Engineer: The target is an S24 family peptidase from Negativicutes: MKRMDELMGRQMKPEPKNGFAVPVLGRISADIPIDAIQEVEGWEELPKAMADKGEFFALKVKGDSMSPTIIDGSVVIVRKQNSVENKEIAVVQINSDEEATIKRIQKQEHGLTLIGDNALVYPPHYYSEEQVRSLPVRILGKVVEARKML

The starting binder is: QIDFKSAEESFKVLLKLAREIGLDKKAAKAEKLYKSFSKEDRKLILVYMFGSPAEKEKVIERISENNPPFSELVELFKEILKALQKDFLKNQ

The two are predicted to dock like this:
């Protein structure tokens, strides 16, 4: 018995010779392991040297909050991890929303601030330690690369 | 609905970031203008700054175009955001 997703639209994982293929995901929930997400929208290649440094996934960017650093329609490569350093770009899930957001992180003494590089679209948004725990605000990974499709 | 306590903290963080990039006078002026409003009007200002597009639109209807302190605060807010955007990008 084959599952419907195996028959109806599961994309074949490519086998690159000098690297690794990572899935391009449509939706992310912090309550579901990333490798259990079934909406794979495609695959991206990573060099083996990069792929050896961790576990990765990719996302297609929607919206202008990180423009021009990361433009709408770009694909970002994300290293799975639960924290980032100041000024690094993270994939963040707020309040268990089904769609994660991509923002630059500024750590604060008792919280964190999400920053859009397009600050007129997304001004700095502060979350206290209590809000980080209770909403929650979860870092799902670090953005390490953005790939434009021109 | 916006969380006004969180939005007010975001405004304070915005002013802190502005000071870190050398906009101390603009940050001080923005803070002074913000504090000159009533508690009720401050909530409208915070919705304008940090609300969804739909929420912002409703606030603009409530705040008359003949409100010079609000207009001045909005312009300072935009000036600070533009400067922060330039600062974020100069390390690209």

Analyst: The structures and binding effects here are all computed rather than measured, and they could be mistaken.

Engineer: Would L14A make the binder better?

Analyst: Probably, yes, so it becomes the parent. In the binder's first helix, alanine rests against the target's P124 just as leucine did. Elsewhere, binder F50 gains contact with target H125, and binder Q85 hydrogen-bonds to the backbone of target A119. The smaller side chain may let the surfaces settle closer.

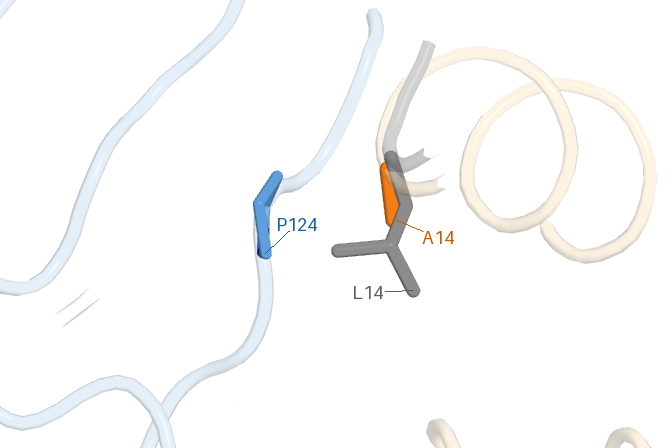
L14A beside target P124, with the old side chain gray, the new one orange and the target blue. Dashes in these pictures mark polar contacts in a single prediction; a bond that most other predictions lack is treated as absent in the text.

Engineer: How does S6Q/M49F stack up against the parent?

Analyst: Ahead in predicted binding, and both replacements carry forward. In helix 1, serine hydrogen-bonded to target Q131. The longer glutamine lies against that residue and bonds to the backbone of target Y126. Position 49, in helix 3, only grazes target P123 with either side chain, and binder F77 loses its contact with that proline. Neither replacement can take the credit alone.

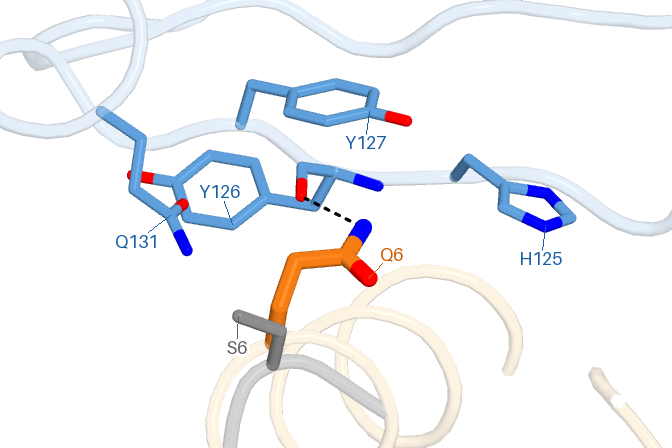
S6Q with target H125, Y126, Y127 and Q131.

Engineer: Which direction does affinity move with Q6K/F88M?

Analyst: Sharply downward, by prediction. Lysine lies against target Y127 and Q131 but lacks glutamine's backbone hydrogen bond. In helix 5, methionine keeps phenylalanine's contact with target I115 and adds R104. Binder Q85 gains a bond to the backbone of target D117, while binder V13 leaves target T113. The lost bond at position 6 may matter, though either replacement could be responsible.

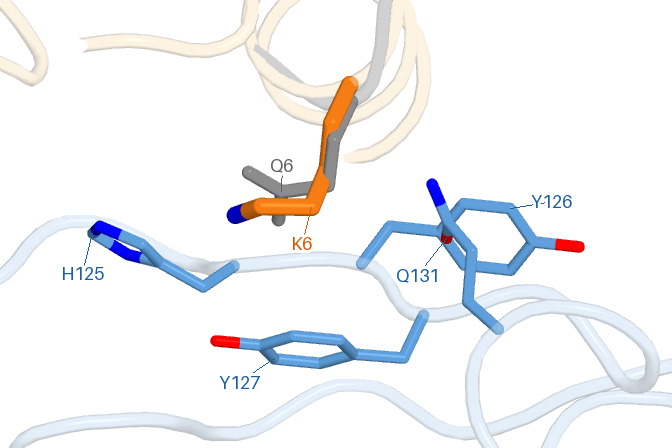
Q6K with target H125, Y126, Y127 and Q131.

Engineer: Would E9G/V13P improve the binder?

Analyst: Probably not; it looks far worse. Both helix 1 residues lay against target Y126. Glycine hardly reaches that ring, and proline keeps it but gives up valine's contact with target T113. Glycine is flexible and proline cannot donate a backbone hydrogen bond, so the helix itself may also suffer.

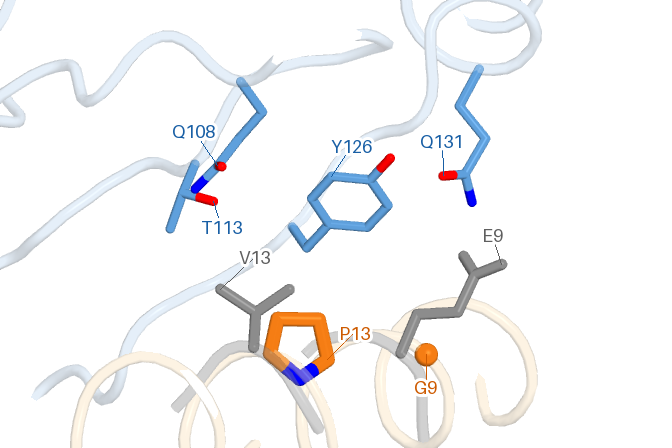
E9G/V13P with target Q108, T113, Y126 and Q131.

Engineer: How does L81V/L84E compare with the parent?

Analyst: Far behind in the predictions. In helix 5, L81 fitted against target A119, L120 and P123, whereas the shorter valine meets A119 and P124. Position 84 only brushes target P124 either way, but now carries a charge near a nonpolar patch. Despite some new contacts elsewhere, binder S10, V13 and A14 all lose packing, which suggests the disturbance spreads to helix 1.

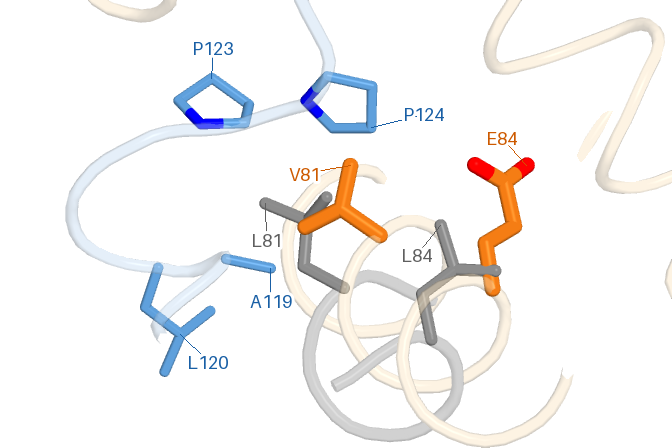
L81V/L84E with target A119, L120, P123 and P124.

Engineer: Which way does affinity go with A14L/L33I?

Analyst: Steeply downward, as modelled. The restored leucine touches target P124 as alanine did, but binder S10 comes away from target H125. Position 33, in helix 2, has no lasting target contact before or after. This fits the earlier preference for a small residue at 14, although isoleucine could also affect the fold.

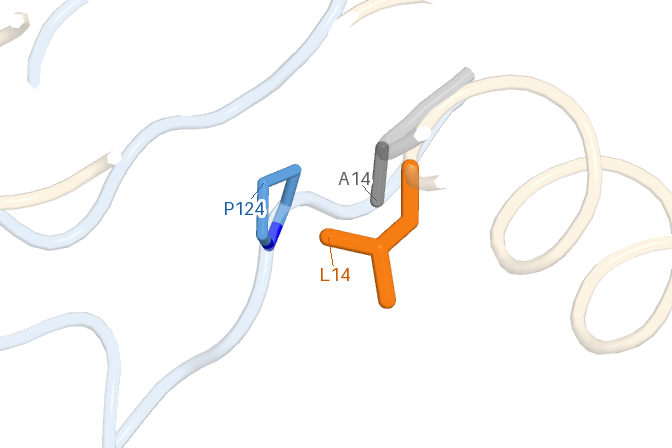
A14L beside target P124.

Engineer: Would F77L/K78F give a better binder?

Analyst: Probably not; it looks much worse. Both sit in helix 5. Position 77 makes no persistent target contact with either residue, and phenylalanine at 78 leans on target L120 as lysine did. The contacts don't explain the drop.

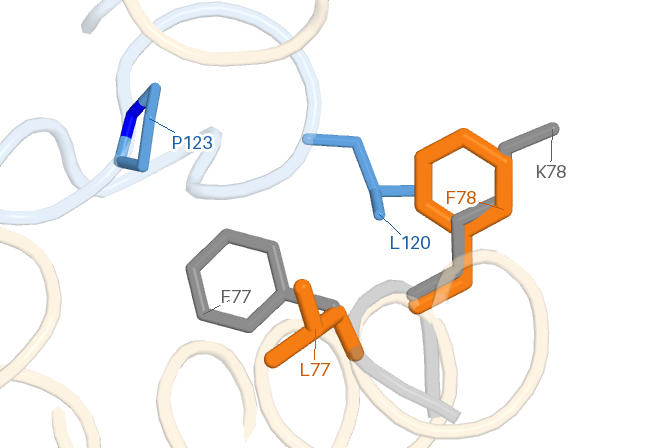
F77L/K78F with target L120 and P123.

Engineer: Where does Q6S/K78Y stand against the parent?

Analyst: A long way behind in computed binding. Serine keeps the bond to the backbone of target Y126 and swaps packing on Q131 for a hydrogen bond. Tyrosine retains lysine's contact with target L120. Little is visibly lost, though this is another variant that removes K78.

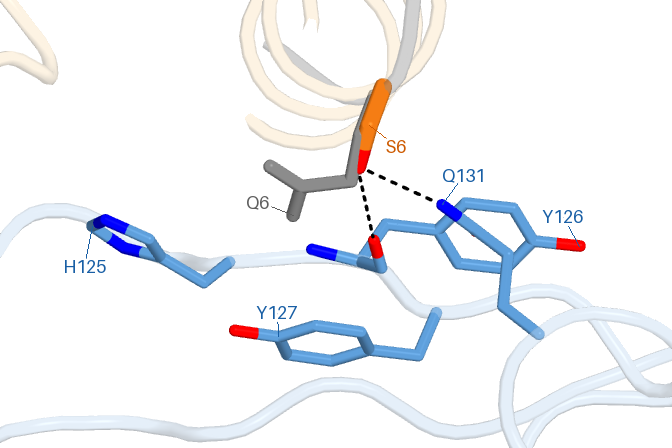
Q6S with target H125, Y126, Y127 and Q131.

Engineer: What does F4Y do to affinity?

Analyst: It is predicted to stay about where it is, so the parent keeps F4. Neither ring at this helix 1 position holds a contact with the target, and the added hydroxyl appears to matter little.

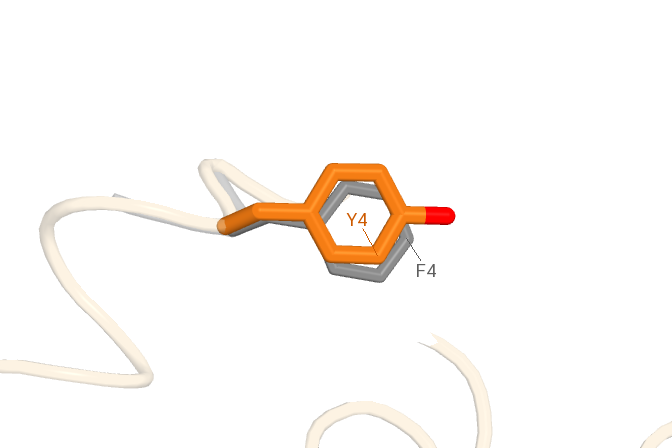
F4Y, with no target residue near enough to be drawn.

Engineer: Would K78I make the binder better?

Analyst: Probably not; it looks far worse, and this time the replacement is isolated. Lysine's long chain lay against target L120, which the shorter, branched isoleucine scarcely reaches. Reach cannot be everything, since the aromatic residues kept that contact in variants that also fell. Lysine's flexibility or its charged, water-friendly tip may count too.

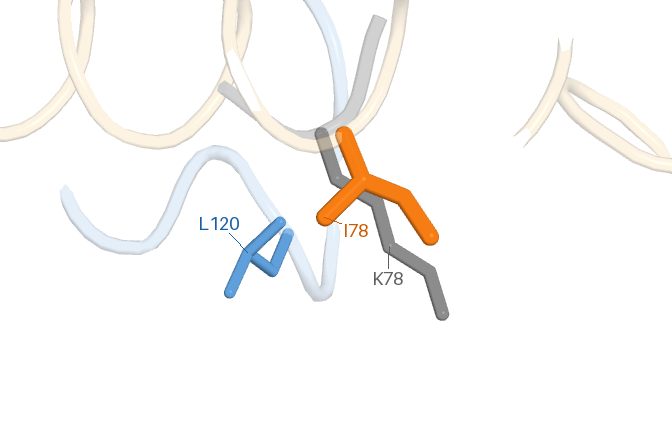
K78I beside target L120.

Engineer: How does L17F/F88I stack up against the parent?

Analyst: Ahead in predicted binding, and it becomes the new parent. In helix 1, L17 touched only target P124, while phenylalanine also spreads across the strand residues Q106, Q108, T113 and I115. Isoleucine at 88 keeps target I115 and adds R104 and D117, though binder L89 loses D117. Both replacements broaden coverage around the nonpolar I115, and either could supply the gain.

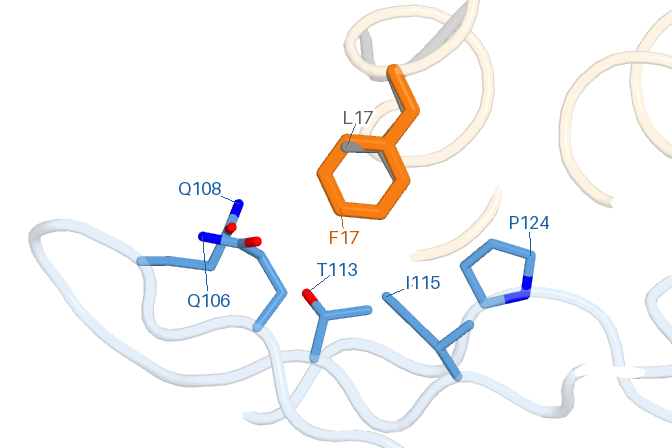
L17F with target Q106, Q108, T113, I115 and P124.

Engineer: Which direction does affinity move with K16T?

Analyst: Essentially nowhere in the predictions, so K16 stays. In the parent, this helix 1 lysine only skims target Q108, and threonine has no stable contact. So marginal a touch apparently contributes little.

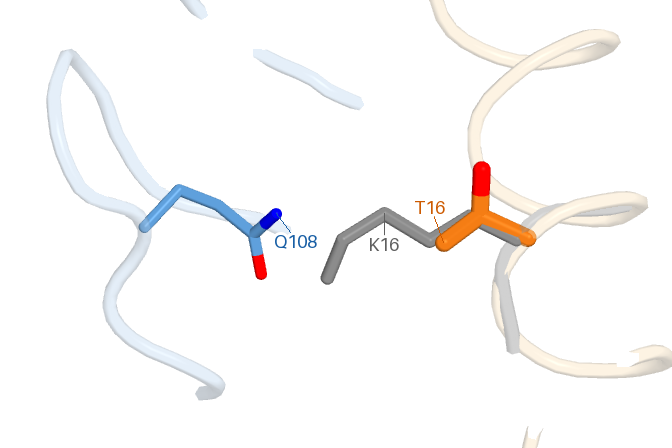
K16T beside target Q108.

Engineer: Would F17L/A83G improve the binder?

Analyst: Probably not; it looks about unchanged, and the parent stands. Leucine falls back to touching only target P124, while position 83, in helix 5, stays clear of the target. The ring's wider coverage therefore seems dispensable. That hints that F88I mattered more in the earlier pair, but the accompanying A83G leaves this unsettled.

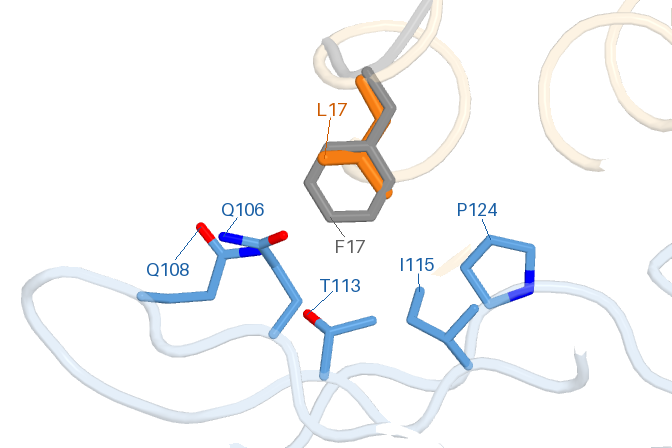
F17L with target Q106, Q108, T113, I115 and P124.

Engineer: How does K78Y/L89N compare with the parent?

Analyst: Behind it in modelled binding. Tyrosine still meets target L120, and asparagine, late in helix 5, meets target P68 as leucine did. The contacts offer no explanation. A polar amide may suit the proline ring less well, but losing K78 could equally account for it.

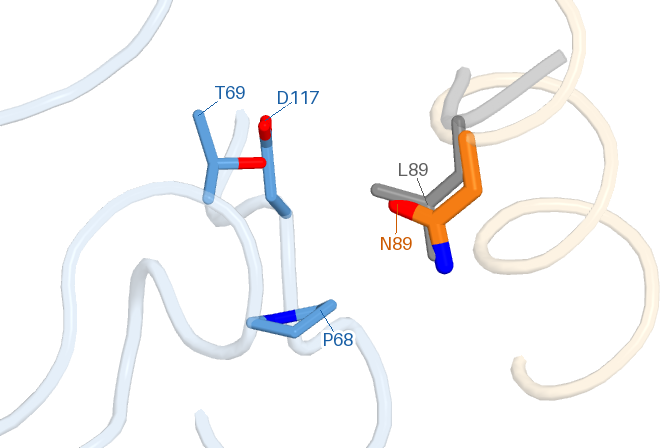
L89N with target P68, T69 and D117.

Engineer: Which way does affinity go with S10E/Q92I?

Analyst: Strongly downward, by prediction. In helix 1, glutamate lies against target H125 and Y126 but loses serine's bond to the Y126 backbone. At the binder's tail, glutamine hydrogen-bonded to target T69 and D117, which isoleucine's side chain cannot do, and it only grazes them and R104. Binder Q6 gains a bond to target Q131, but binder A14, F50 and K78 lose packing. Broken hydrogen bonds and crowding by glutamate are both plausible causes.

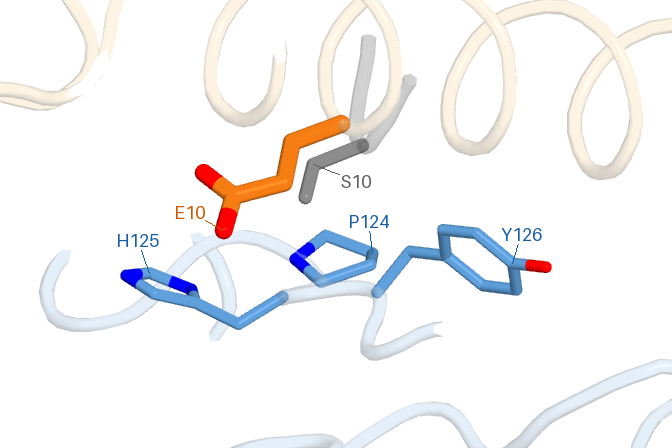
S10E with target P124, H125 and Y126.

Engineer: Which design comes out best overall?

Analyst: The one carrying L14A, S6Q/M49F and L17F/F88I. It is predicted to bind far better than the start, with a confidently modelled interface. Its sequence is: QIDFKQAEESFKVALKFAREIGLDKKAAKAEKLYKSFSKEDRKLILVYFFGSPAEKEKVIERISENNPPFSELVELFKEILKALQKDILKNQ

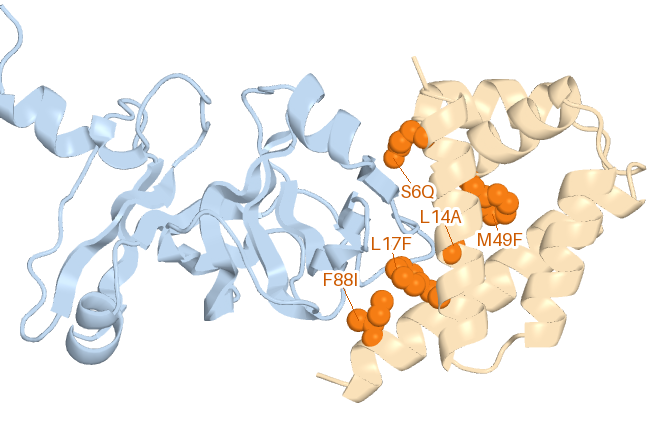
The final complex, with the target pale blue, the binder pale orange and the side chains that differ from the start as orange spheres.

Engineer: What does this target want from a binder?

Analyst: The predictions favor two helices gripping the target's stretch from I115 to Y126, with binder F50 lying against target P123 and H125. On helix 1, they favor polar residues at 6 and 10 that hydrogen-bond to the backbone of target Y126, with E9 and V13 against its ring. Position 14 does best small, beside target P124, while 17 appears to accept leucine or phenylalanine.

On helix 5, they favor lysine at 78 and leucine at 81 around target L120, which binder K82 also touches. The best design also has Q85 bonding to the backbone of target A119, isoleucine at 88 against target I115, leucine at 89 against target P68, and Q92 bonding to target T69 and D117.

They argue against bulk at 14, hydrophobic or aromatic substitutes for K78, and glycine or proline on helix 1's contact face. Shortening L81, adding charge at 84 and removing hydrogen bonds at 6, 10 or 92 also look risky, though the evidence there comes only from paired replacements.